# Antibody Fv designs against a Lactobacillaceae thioredoxin family protein

An arginine on a β-strand is the most distinctive residue of this site on the target, a thioredoxin family protein from Lactobacillaceae. The binder was an antibody Fv. Nothing was measured in a lab: the structures were predicted, and every outcome was judged from those predictions.

Target sequence: MSTIDKTLTLINFENNWCAQCYTQRPIINKISHDFNSYLNVRVVNSDVHPEPAKKYNVYSAPSTILLRDGKIVEKITRFIDQSQLTTLIKYYL

Starting design: VH: QVQLQQWGAGLLKPSETLSLTCAVYGGSVSSYFWSWIRQPPGKGLEWIGEILNEDLIFYNPSLKSRVTMSVDTSKNQFSLKVSSVTAADTAVYFCARDRRGKYALDVWGKGTTVTVSS VL: QSVLTQPPSASGTPGQRVSISCSGSSSNIGGRNVWWYQQLPGTAPKLLIFDNNKRPSGVPDRFSGSKSGTSASLAISGLRSEDEADYYCAAADNRISAAVFGTGTKVTVL

Predicted structure:
Amino acid sequence: MSTIDKTLTLINFENNWCAQCYTQRPIINKISHDFNSYLNVRVVNSDVHPEPAKKYNVYSAPSTILLRDGKIVEKITRFIDQSQLTTLIKYYL
Amino acid sequence: QVQLQQWGAGLLKPSETLSLTCAVYGGSVSSYFWSWIRQPPGKGLEWIGEILNEDLIFYNPSLKSRVTMSVDTSKNQFSLKVSSVTAADTAVYFCARDRRGKYALDVWGKGTTVTVSS
Amino acid sequence: QSVLTQPPSASGTPGQRVSISCSGSSSNIGGRNVWWYQQLPGTAPKLLIFDNNKRPSGVPDRFSGSKSGTSASLAISGLRSEDEADYYCAAADNRISAAVFGTGTKVTVL
Repeated sequence: MSTIDKTLTLINFENNWCAQCYTQRPIINKISHDFNSYLNVRVVNSDVHPEPAKKYNVYSAPSTILLRDGKIVEKITRFIDQSQLTTLIKYYL
Repeated sequence: QVQLQQWGAGLLKPSETLSLTCAVYGGSVSSYFWSWIRQPPGKGLEWIGEILNEDLIFYNPSLKSRVTMSVDTSKNQFSLKVSSVTAADTAVYFCARDRRGKYALDVWGKGTTVTVSS
Repeated sequence: QSVLTQPPSASGTPGQRVSISCSGSSSNIGGRNVWWYQQLPGTAPKLLIFDNNKRPSGVPDRFSGSKSGTSASLAISGLRSEDEADYYCAAADNRISAAVFGTGTKVTVL
């Protein structure tokens, strides 16, 4: 049974002091909506759940990682616009 | 379609550890986020936590100190433990699929009634 | 706030329209999508609405959702006796990084 449409996961890291996270969040929501058939999406507040950020060596927000089969394929430690993020996601689908 | 079957001990004494298991059919346990939810008698739903894998586990902050979740990929199952139970932990416990990690729980187990004696 | 507020009950006669409000905050509904669950008596909840206003396959189009600001609404048009159930809204909350459910609304068909 194929799992192709279910193996790519986007983790977006925020914290309580992140001004650009306000701007990043609508983009993550739009991406989550547009790729609902192909992409897992999780937004993590690192002030509440610090362990994933530590595990993936993420020290700033907003940051975004893409995982395939549990392994990092992309790590972006800055704001990323919708067009750029869409391009990266499509490359790994 | 993904289907869930859940089981575990339904009657516990105070201070025991609640242990529940949910088996995944028609899909891989590795492909999705998996939630546990509980519902005390006559009351609303409370999210307990969610797991994708051993590195991505998210607990309700109010329960975090007592809750452990795990995934067993070889058996295609995921599990919940709640330690040091009291009467306040009496509830129906559901496992569910969070298809995209956004808390849209689109597949649910039938529930396991857990009663903690007084 | 770590809970979404719903009226405890709503009622209507068959054929009427019933609306259920769900009130949250900027940390949940204001910045995140809303889901709705239907729970028939004695059963597990069922996903009824996702992404504010989308219906899963098998959910009749008489169920509709909407969102405005920090509030959401579920509407049931053409109310039927089988719609008698508990209804819960839900959303992610960015401040606590967790799912939060509404307090629940019992719909009674008169």

Numbering is sequential along each chain and follows no antibody scheme. Binder residues are marked VH or VL, and unmarked residues belong to the target.

In the starting model, that arginine, Arg42, lay among acidic and aromatic VH side chains. CDR-H2 reached across to Pro52 and Lys55 on a target helix, while CDR-L3 met Asn45, Val48 and His49. Each design made one substitution in the running best, which was initially the starting design, and only improvements were carried forward.

## 1. VH F33I

VH Phe33, in CDR-H1, rested against Asn40 and Arg42. Introducing F33I into the binder greatly decreased its predicted affinity for the target. The variant could not be placed reliably, so its contacts were unknown. A β-branched side chain may be a poor stand-in for a flat ring beside arginine.

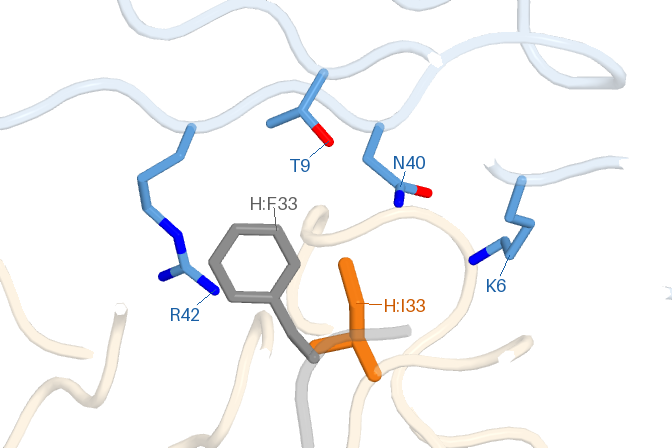
VH F33I near target Asn40 and Arg42, with the old side chain gray, the new one orange and target residues blue. The close-ups each come from a single predicted structure, whose polar contacts are dashed; the text goes by what most predictions agree on, which may be fewer bonds.

## 2. VH Y32F

VH Tyr32, also in CDR-H1, had no consistent contact with the target. With Y32F in place, predicted binding stayed about level. The new ring touched Ile4, and CDR-H2 gained contact with Tyr56 while CDR-L3 lost some with Asn45. The hydroxyl seemed dispensable in this background, but the substitution was not kept.

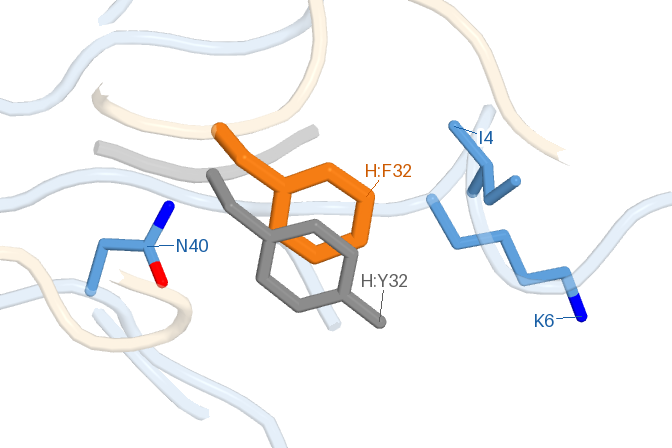
VH Y32F with target Ile4, Lys6 and Asn40.

## 3. VH E50M

VH Glu50, in CDR-H2, formed a salt bridge with Arg42. Following E50M, the binder was predicted to bind far less tightly, and no dependable complex emerged. Methionine is similar in length but uncharged, so losing the charge pairing was the likely cause.

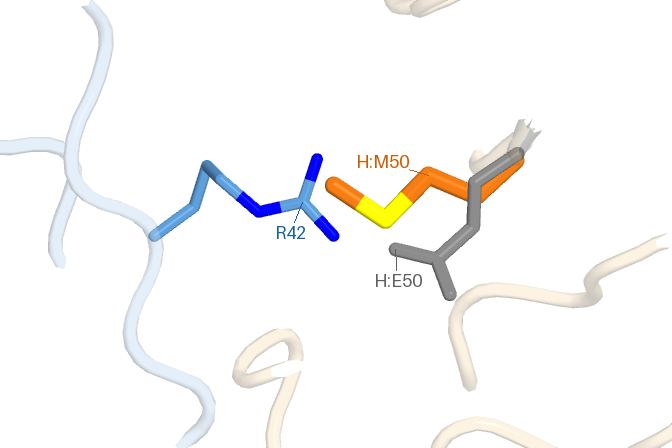
VH E50M laid onto the earlier design's pose, beside target Arg42.

## 4. VH D98E

VH Asp98 made its own salt bridge to Arg42 from CDR-H3. Modeling suggested that D98E, versus the running best, loosened binding sharply. The variant's position on the target was uncertain. Since the charge was preserved, the extra methylene probably misplaced the carboxylate or disturbed the loop.

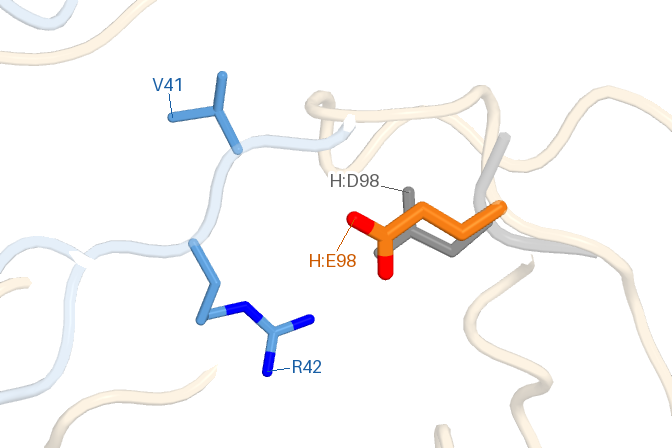
VH D98E overlaid on the earlier pose, with target Val41 and Arg42.

## 5. VH G101F

VH Gly101, in CDR-H3, hydrogen-bonded to Arg42 through its backbone. The G101F variant was predicted to engage the target much less strongly than the running best did. It found no clear binding orientation. The loop may have lacked room for a side chain, or needed a backbone shape that favors glycine.

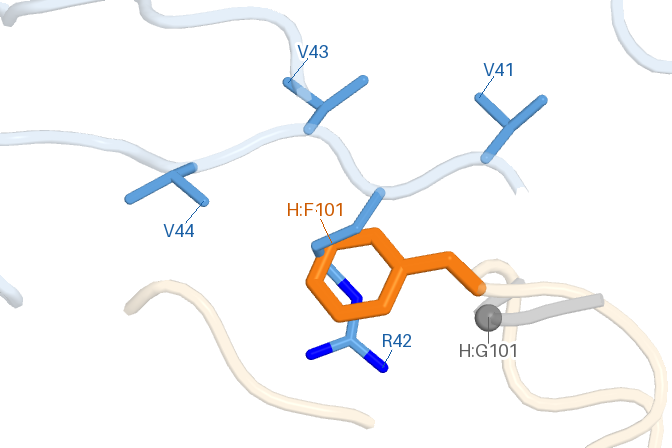
VH G101F superposed on the earlier pose, along target Val41 to Val44.

## 6. VL D51T

VL Asp51, in CDR-L2, only grazed His33. Once D51T was made, the binder was expected to grip the target far more loosely than the running best. No trustworthy placement resulted, and the faint original contact did not explain so large a loss.

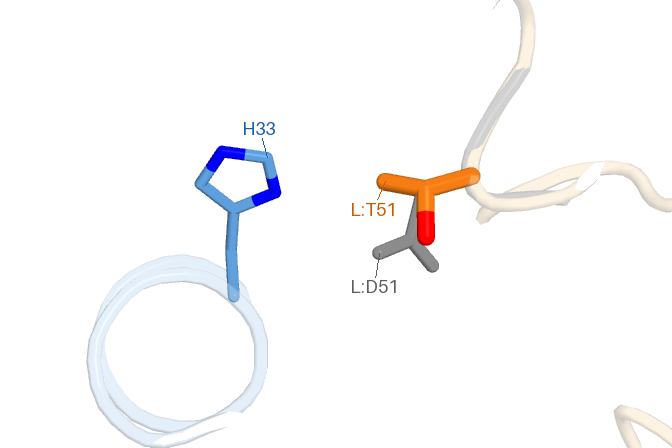
VL D51T laid onto the earlier pose, near target His33.

## 7. VH Y32I

This design replaced VH Tyr32, which lacked a steady partner on the target, with isoleucine. Introducing Y32I greatly decreased predicted affinity and left the binding geometry unresolved. Because phenylalanine had been tolerated, the aromatic ring probably mattered, perhaps by supporting the shape of CDR-H1.

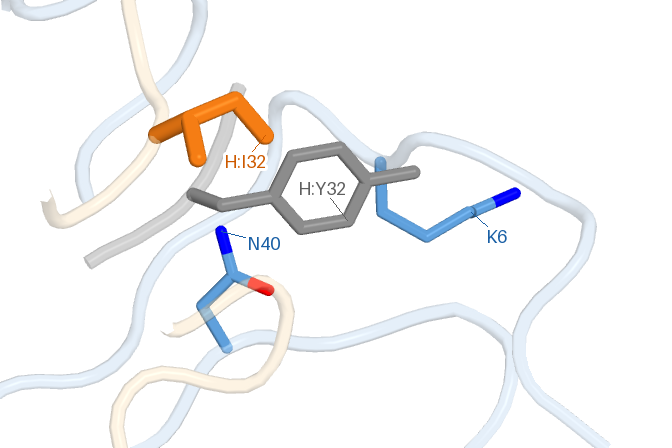
VH Y32I with target Lys6 and Asn40.

## 8. VL D51K

Lysine reversed the charge of VL Asp51, at its marginal contact with His33. With D51K in place, predicted binding fell steeply, and the model settled on no reliable arrangement. Neutral threonine had also fared badly, which pointed to the loss of aspartate more than to the positive charge alone.

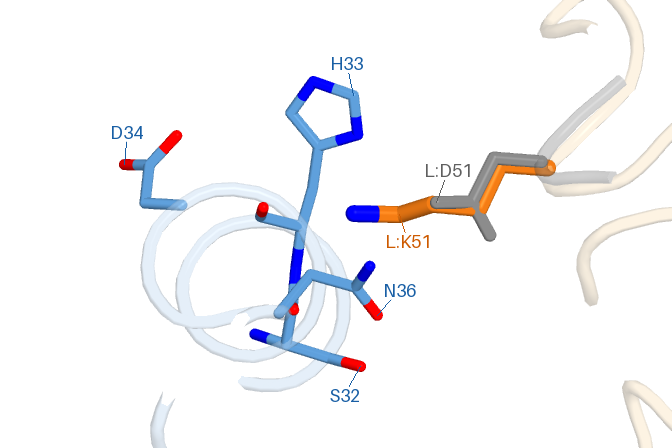
VL D51K overlaid on the earlier pose, with target Ser32, His33, Asp34 and Asn36.

## 9. VH L56V

VH Leu56, in CDR-H2, lay against Ile11 and Pro52. Following L56V, the binder was predicted to bind less tightly. Its placement was too uncertain to assign contacts, but the shorter valine plausibly fell short of this hydrophobic patch.

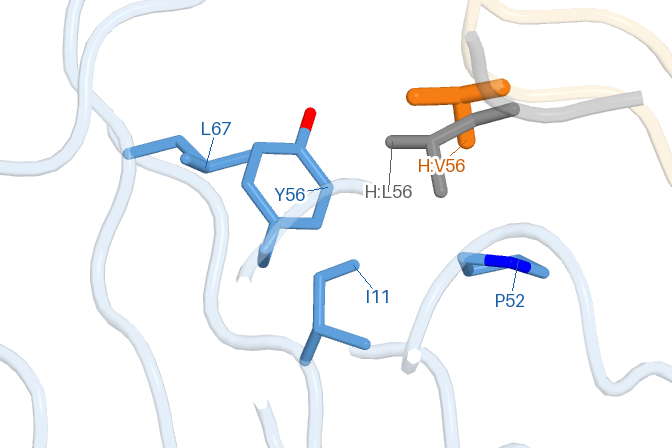
VH L56V superposed on the earlier pose, with target Ile11, Pro52, Tyr56 and Leu67.

## 10. VL D51G

Glycine removed the VL Asp51 side chain that brushed His33. The modeled complex suggested that D51G loosened binding relative to the running best. VL Gly51 had no stable target contact, CDR-H2 picked up Tyr56, and CDR-L3 lost part of its hold on Asn45. As threonine, lysine and glycine all did worse, the aspartate may have helped organize nearby loops.

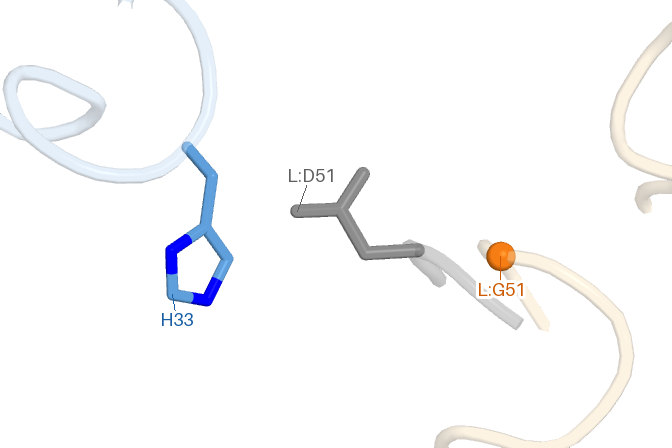
VL D51G beside target His33.

## 11. VH G101I

Isoleucine replaced VH Gly101, whose backbone bonded to Arg42. The G101I variant was computed to engage the target far less strongly than the running best did, with no well-defined complex. Aliphatic and aromatic bulk had now fared alike, consistent with a cramped or glycine-dependent turn.

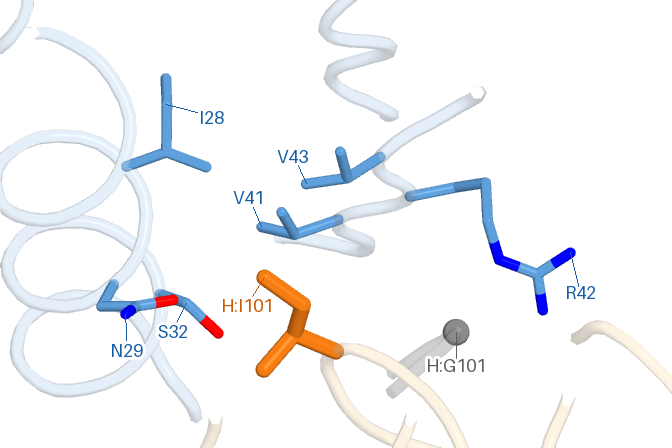
VH G101I laid onto the earlier pose, near target Asn29, Ser32 and Val41 to Val43.

## 12. VL S97D

VL Ser97, in CDR-L3, touched Asn45 and Val48, hydrogen-bonded to the Asn45 backbone, and bonded to His49 through its own backbone. Once S97D was made, the binder was predicted to grip the target far more tightly, and this design became the running best.

VL Asp97 formed a salt bridge with Arg42, hydrogen-bonded to His49 and the Asn45 backbone, and extended its contact to Val44. Elsewhere, VH Tyr103 gained a hydrogen bond to Arg42 and the VH Tyr59 backbone gained one to His49. VH Asp98 and VH Gly101 lost their bonds to Arg42, as did VH Arg100 to Asn40. The gain probably came from a short carboxylate that could pair with the arginine while still fitting against the neighboring target loop.

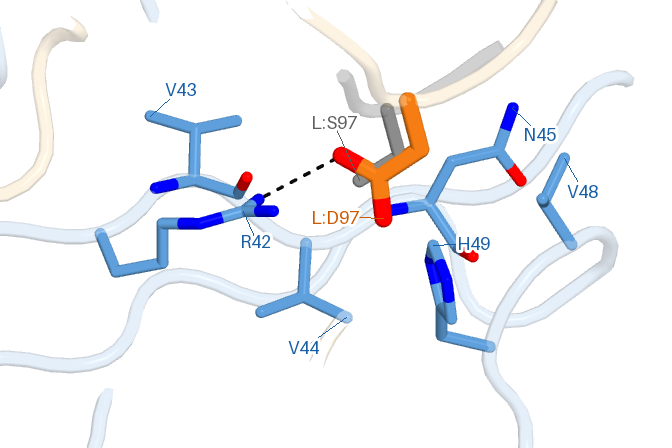
VL S97D with target Arg42, Val44, Asn45, Val48 and His49.

## 13. VL G31P

VL Gly31, in CDR-L1, made only glancing contact with Arg25 and Asn29. Introducing G31P left predicted affinity essentially unchanged, and it was not carried forward. Proline met the same residues just as lightly, and VH Lys64 gained a hydrogen bond to the Val48 backbone. This peripheral position apparently tolerated a stiffer backbone without benefiting from it.

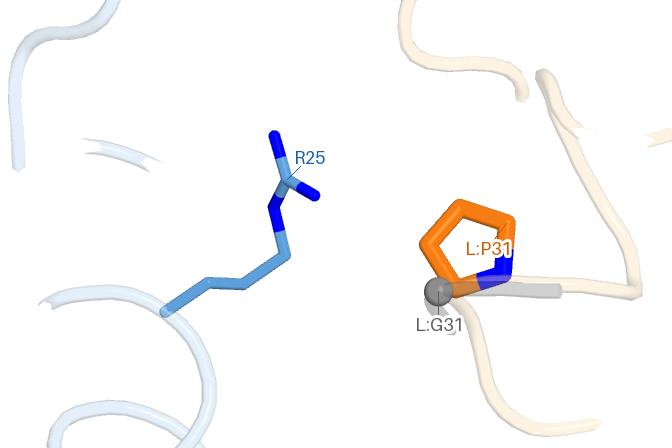
VL G31P near target Arg25.

## 14. VH R100G

In the running best, VH Arg100 of CDR-H3 leaned on Asn36 and hydrogen-bonded to it, while its main chain paired with that of Val41. With R100G in place, predicted binding rose, and this design, which retained VL S97D, became the running best.

VH Gly100 kept the Val41 bond and gave up Asn36. In CDR-H1, VH Ser28 and VH Ser31 gained contact with Asp5, and the latter also bonded to the Lys6 backbone. Removing the long side chain may have let the Fv settle closer to the target's N-terminal segment.

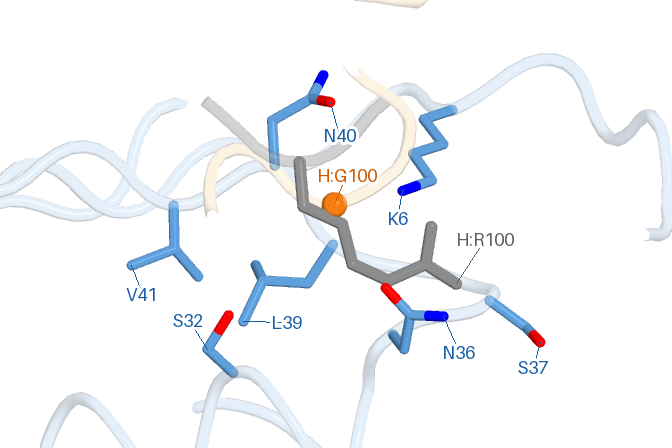
VH R100G with target Lys6, Asn36, Ser37, Asn40 and Val41.

## 15. VH F58I

VH Phe58, in CDR-H2, spanned Arg42, Val44, His49 and Pro52. Following F58I, the binder was expected to bind much less tightly. Isoleucine no longer reached Pro52, and backbone hydrogen bonds from VH Tyr59 to His49 and from VL Asn94 to Asn45 disappeared. The broad ring probably filled this surface in a way that the smaller, branched residue could not.

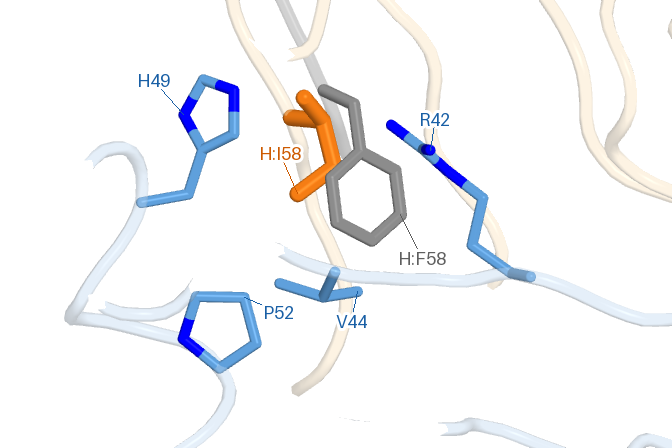
VH F58I among target Arg42, Val44, His49 and Pro52.

## 16. VL D97P

VL Asp97 linked Arg42 with Val44, Asn45, Val48 and His49. The modeled complex suggested that D97P, versus the running best, loosened binding greatly. Proline retained only a contact with His49. It has neither a carboxylate nor a backbone NH and may have reshaped the loop, which would account for the lost salt bridge and hydrogen bonds.

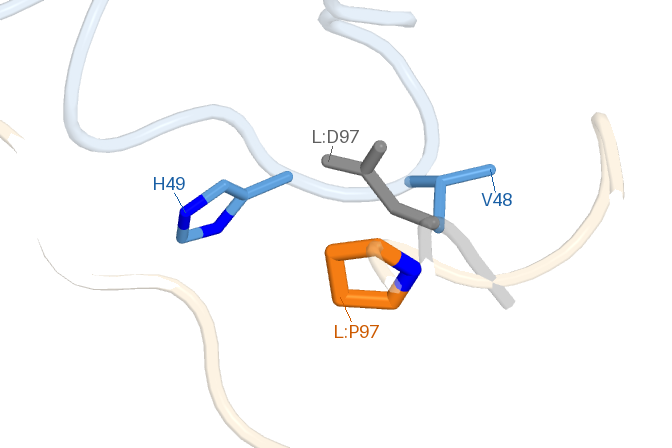
VL D97P, with the old binder laid onto the new pose, near target Val48 and His49.

## 17. VH F33S

Serine replaced the VH Phe33 ring, which still lay against Asn40 and Arg42. The F33S variant was predicted to engage the target less strongly than the running best did. VH Ser33 made no lasting contact, and CDR-H2 rearranged its contacts, with VH Leu52 meeting Ile11 and Arg42 as VH Leu56 left Ile11. Together with the isoleucine result, this suggested a need for the ring itself.

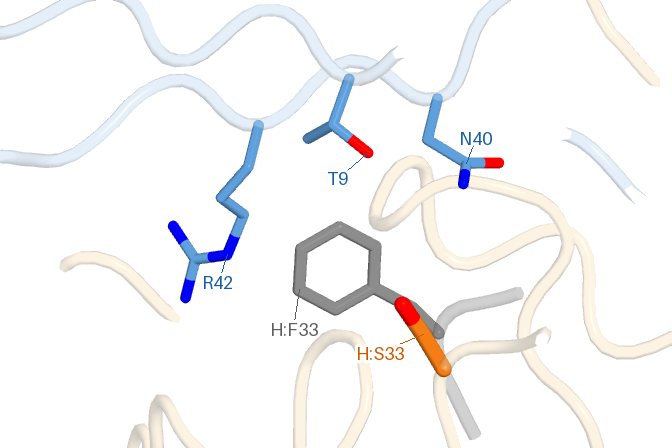
VH F33S with target Thr9, Asn40 and Arg42.

## 18. VL D97Q

Glutamine, longer and neutral, replaced VL Asp97, the partner of Arg42, Asn45 and His49. Once D97Q was made, the binder was predicted to grip the target more loosely than the running best. VL Gln97 still contacted Asn45, Val48 and His49 but lost Arg42 and Val44. Arg42 bonded again to VH Asp98 and VH Gly101, as it had with serine here. Hydrogen bonding alone apparently could not replace the aspartate's charge and fit.

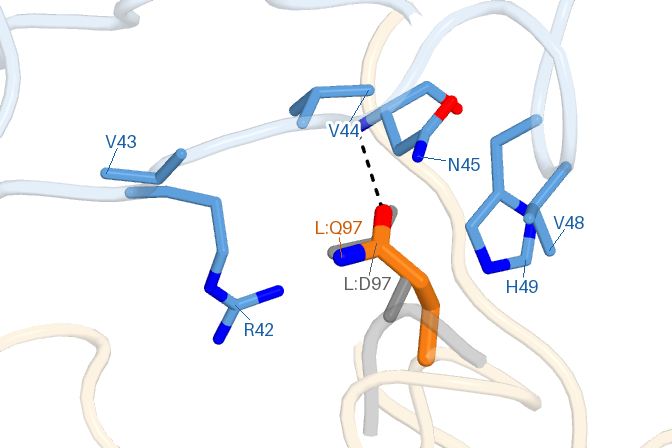
VL D97Q with target Arg42, Val44, Asn45, Val48 and His49.

## The best design and what the target favors

Design 14, carrying VL S97D + VH R100G, was the best overall. It was predicted to bind far better than the starting design, and its interface was modeled with confidence.

Final design: VH: QVQLQQWGAGLLKPSETLSLTCAVYGGSVSSYFWSWIRQPPGKGLEWIGEILNEDLIFYNPSLKSRVTMSVDTSKNQFSLKVSSVTAADTAVYFCARDRGGKYALDVWGKGTTVTVSS VL: QSVLTQPPSASGTPGQRVSISCSGSSSNIGGRNVWWYQQLPGTAPKLLIFDNNKRPSGVPDRFSGSKSGTSASLAISGLRSEDEADYYCAAADNRIDAAVFGTGTKVTVL

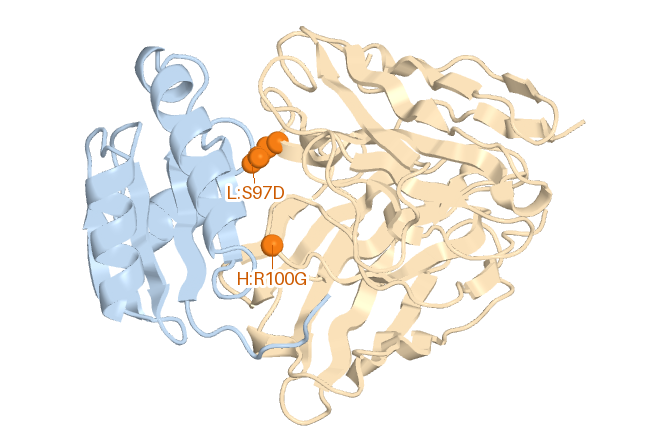
The whole final complex, with the target pale blue, the binder pale orange and the side chains changed from the start as orange spheres.

Above all, the predictions favored surrounding Arg42 with well-placed acids and aromatic rings. VH Glu50 and VL Asp97 supplied the salt bridges, and the latter also held Asn45 and His49. VH Phe33 and VH Phe58 supplied flat surfaces that the smaller residues tested did not replace. Nearby, leucine was preferred to valine at VH position 56, against Ile11 and Pro52.

In CDR-H3, the predictions favored glycine at VH positions 100 and 101, where the loop met the target strand at Val41, and aspartate over glutamate at VH position 98. They also favored an aromatic residue at VH position 32 and aspartate at VL position 51, although neither made much contact at the start.

The substitutions to avoid, by these predictions, were those that neutralized or lengthened the acids around Arg42, removed the flanking rings, or added bulk at VH position 101. Sparse contact with the target did not mean that a position was free to change.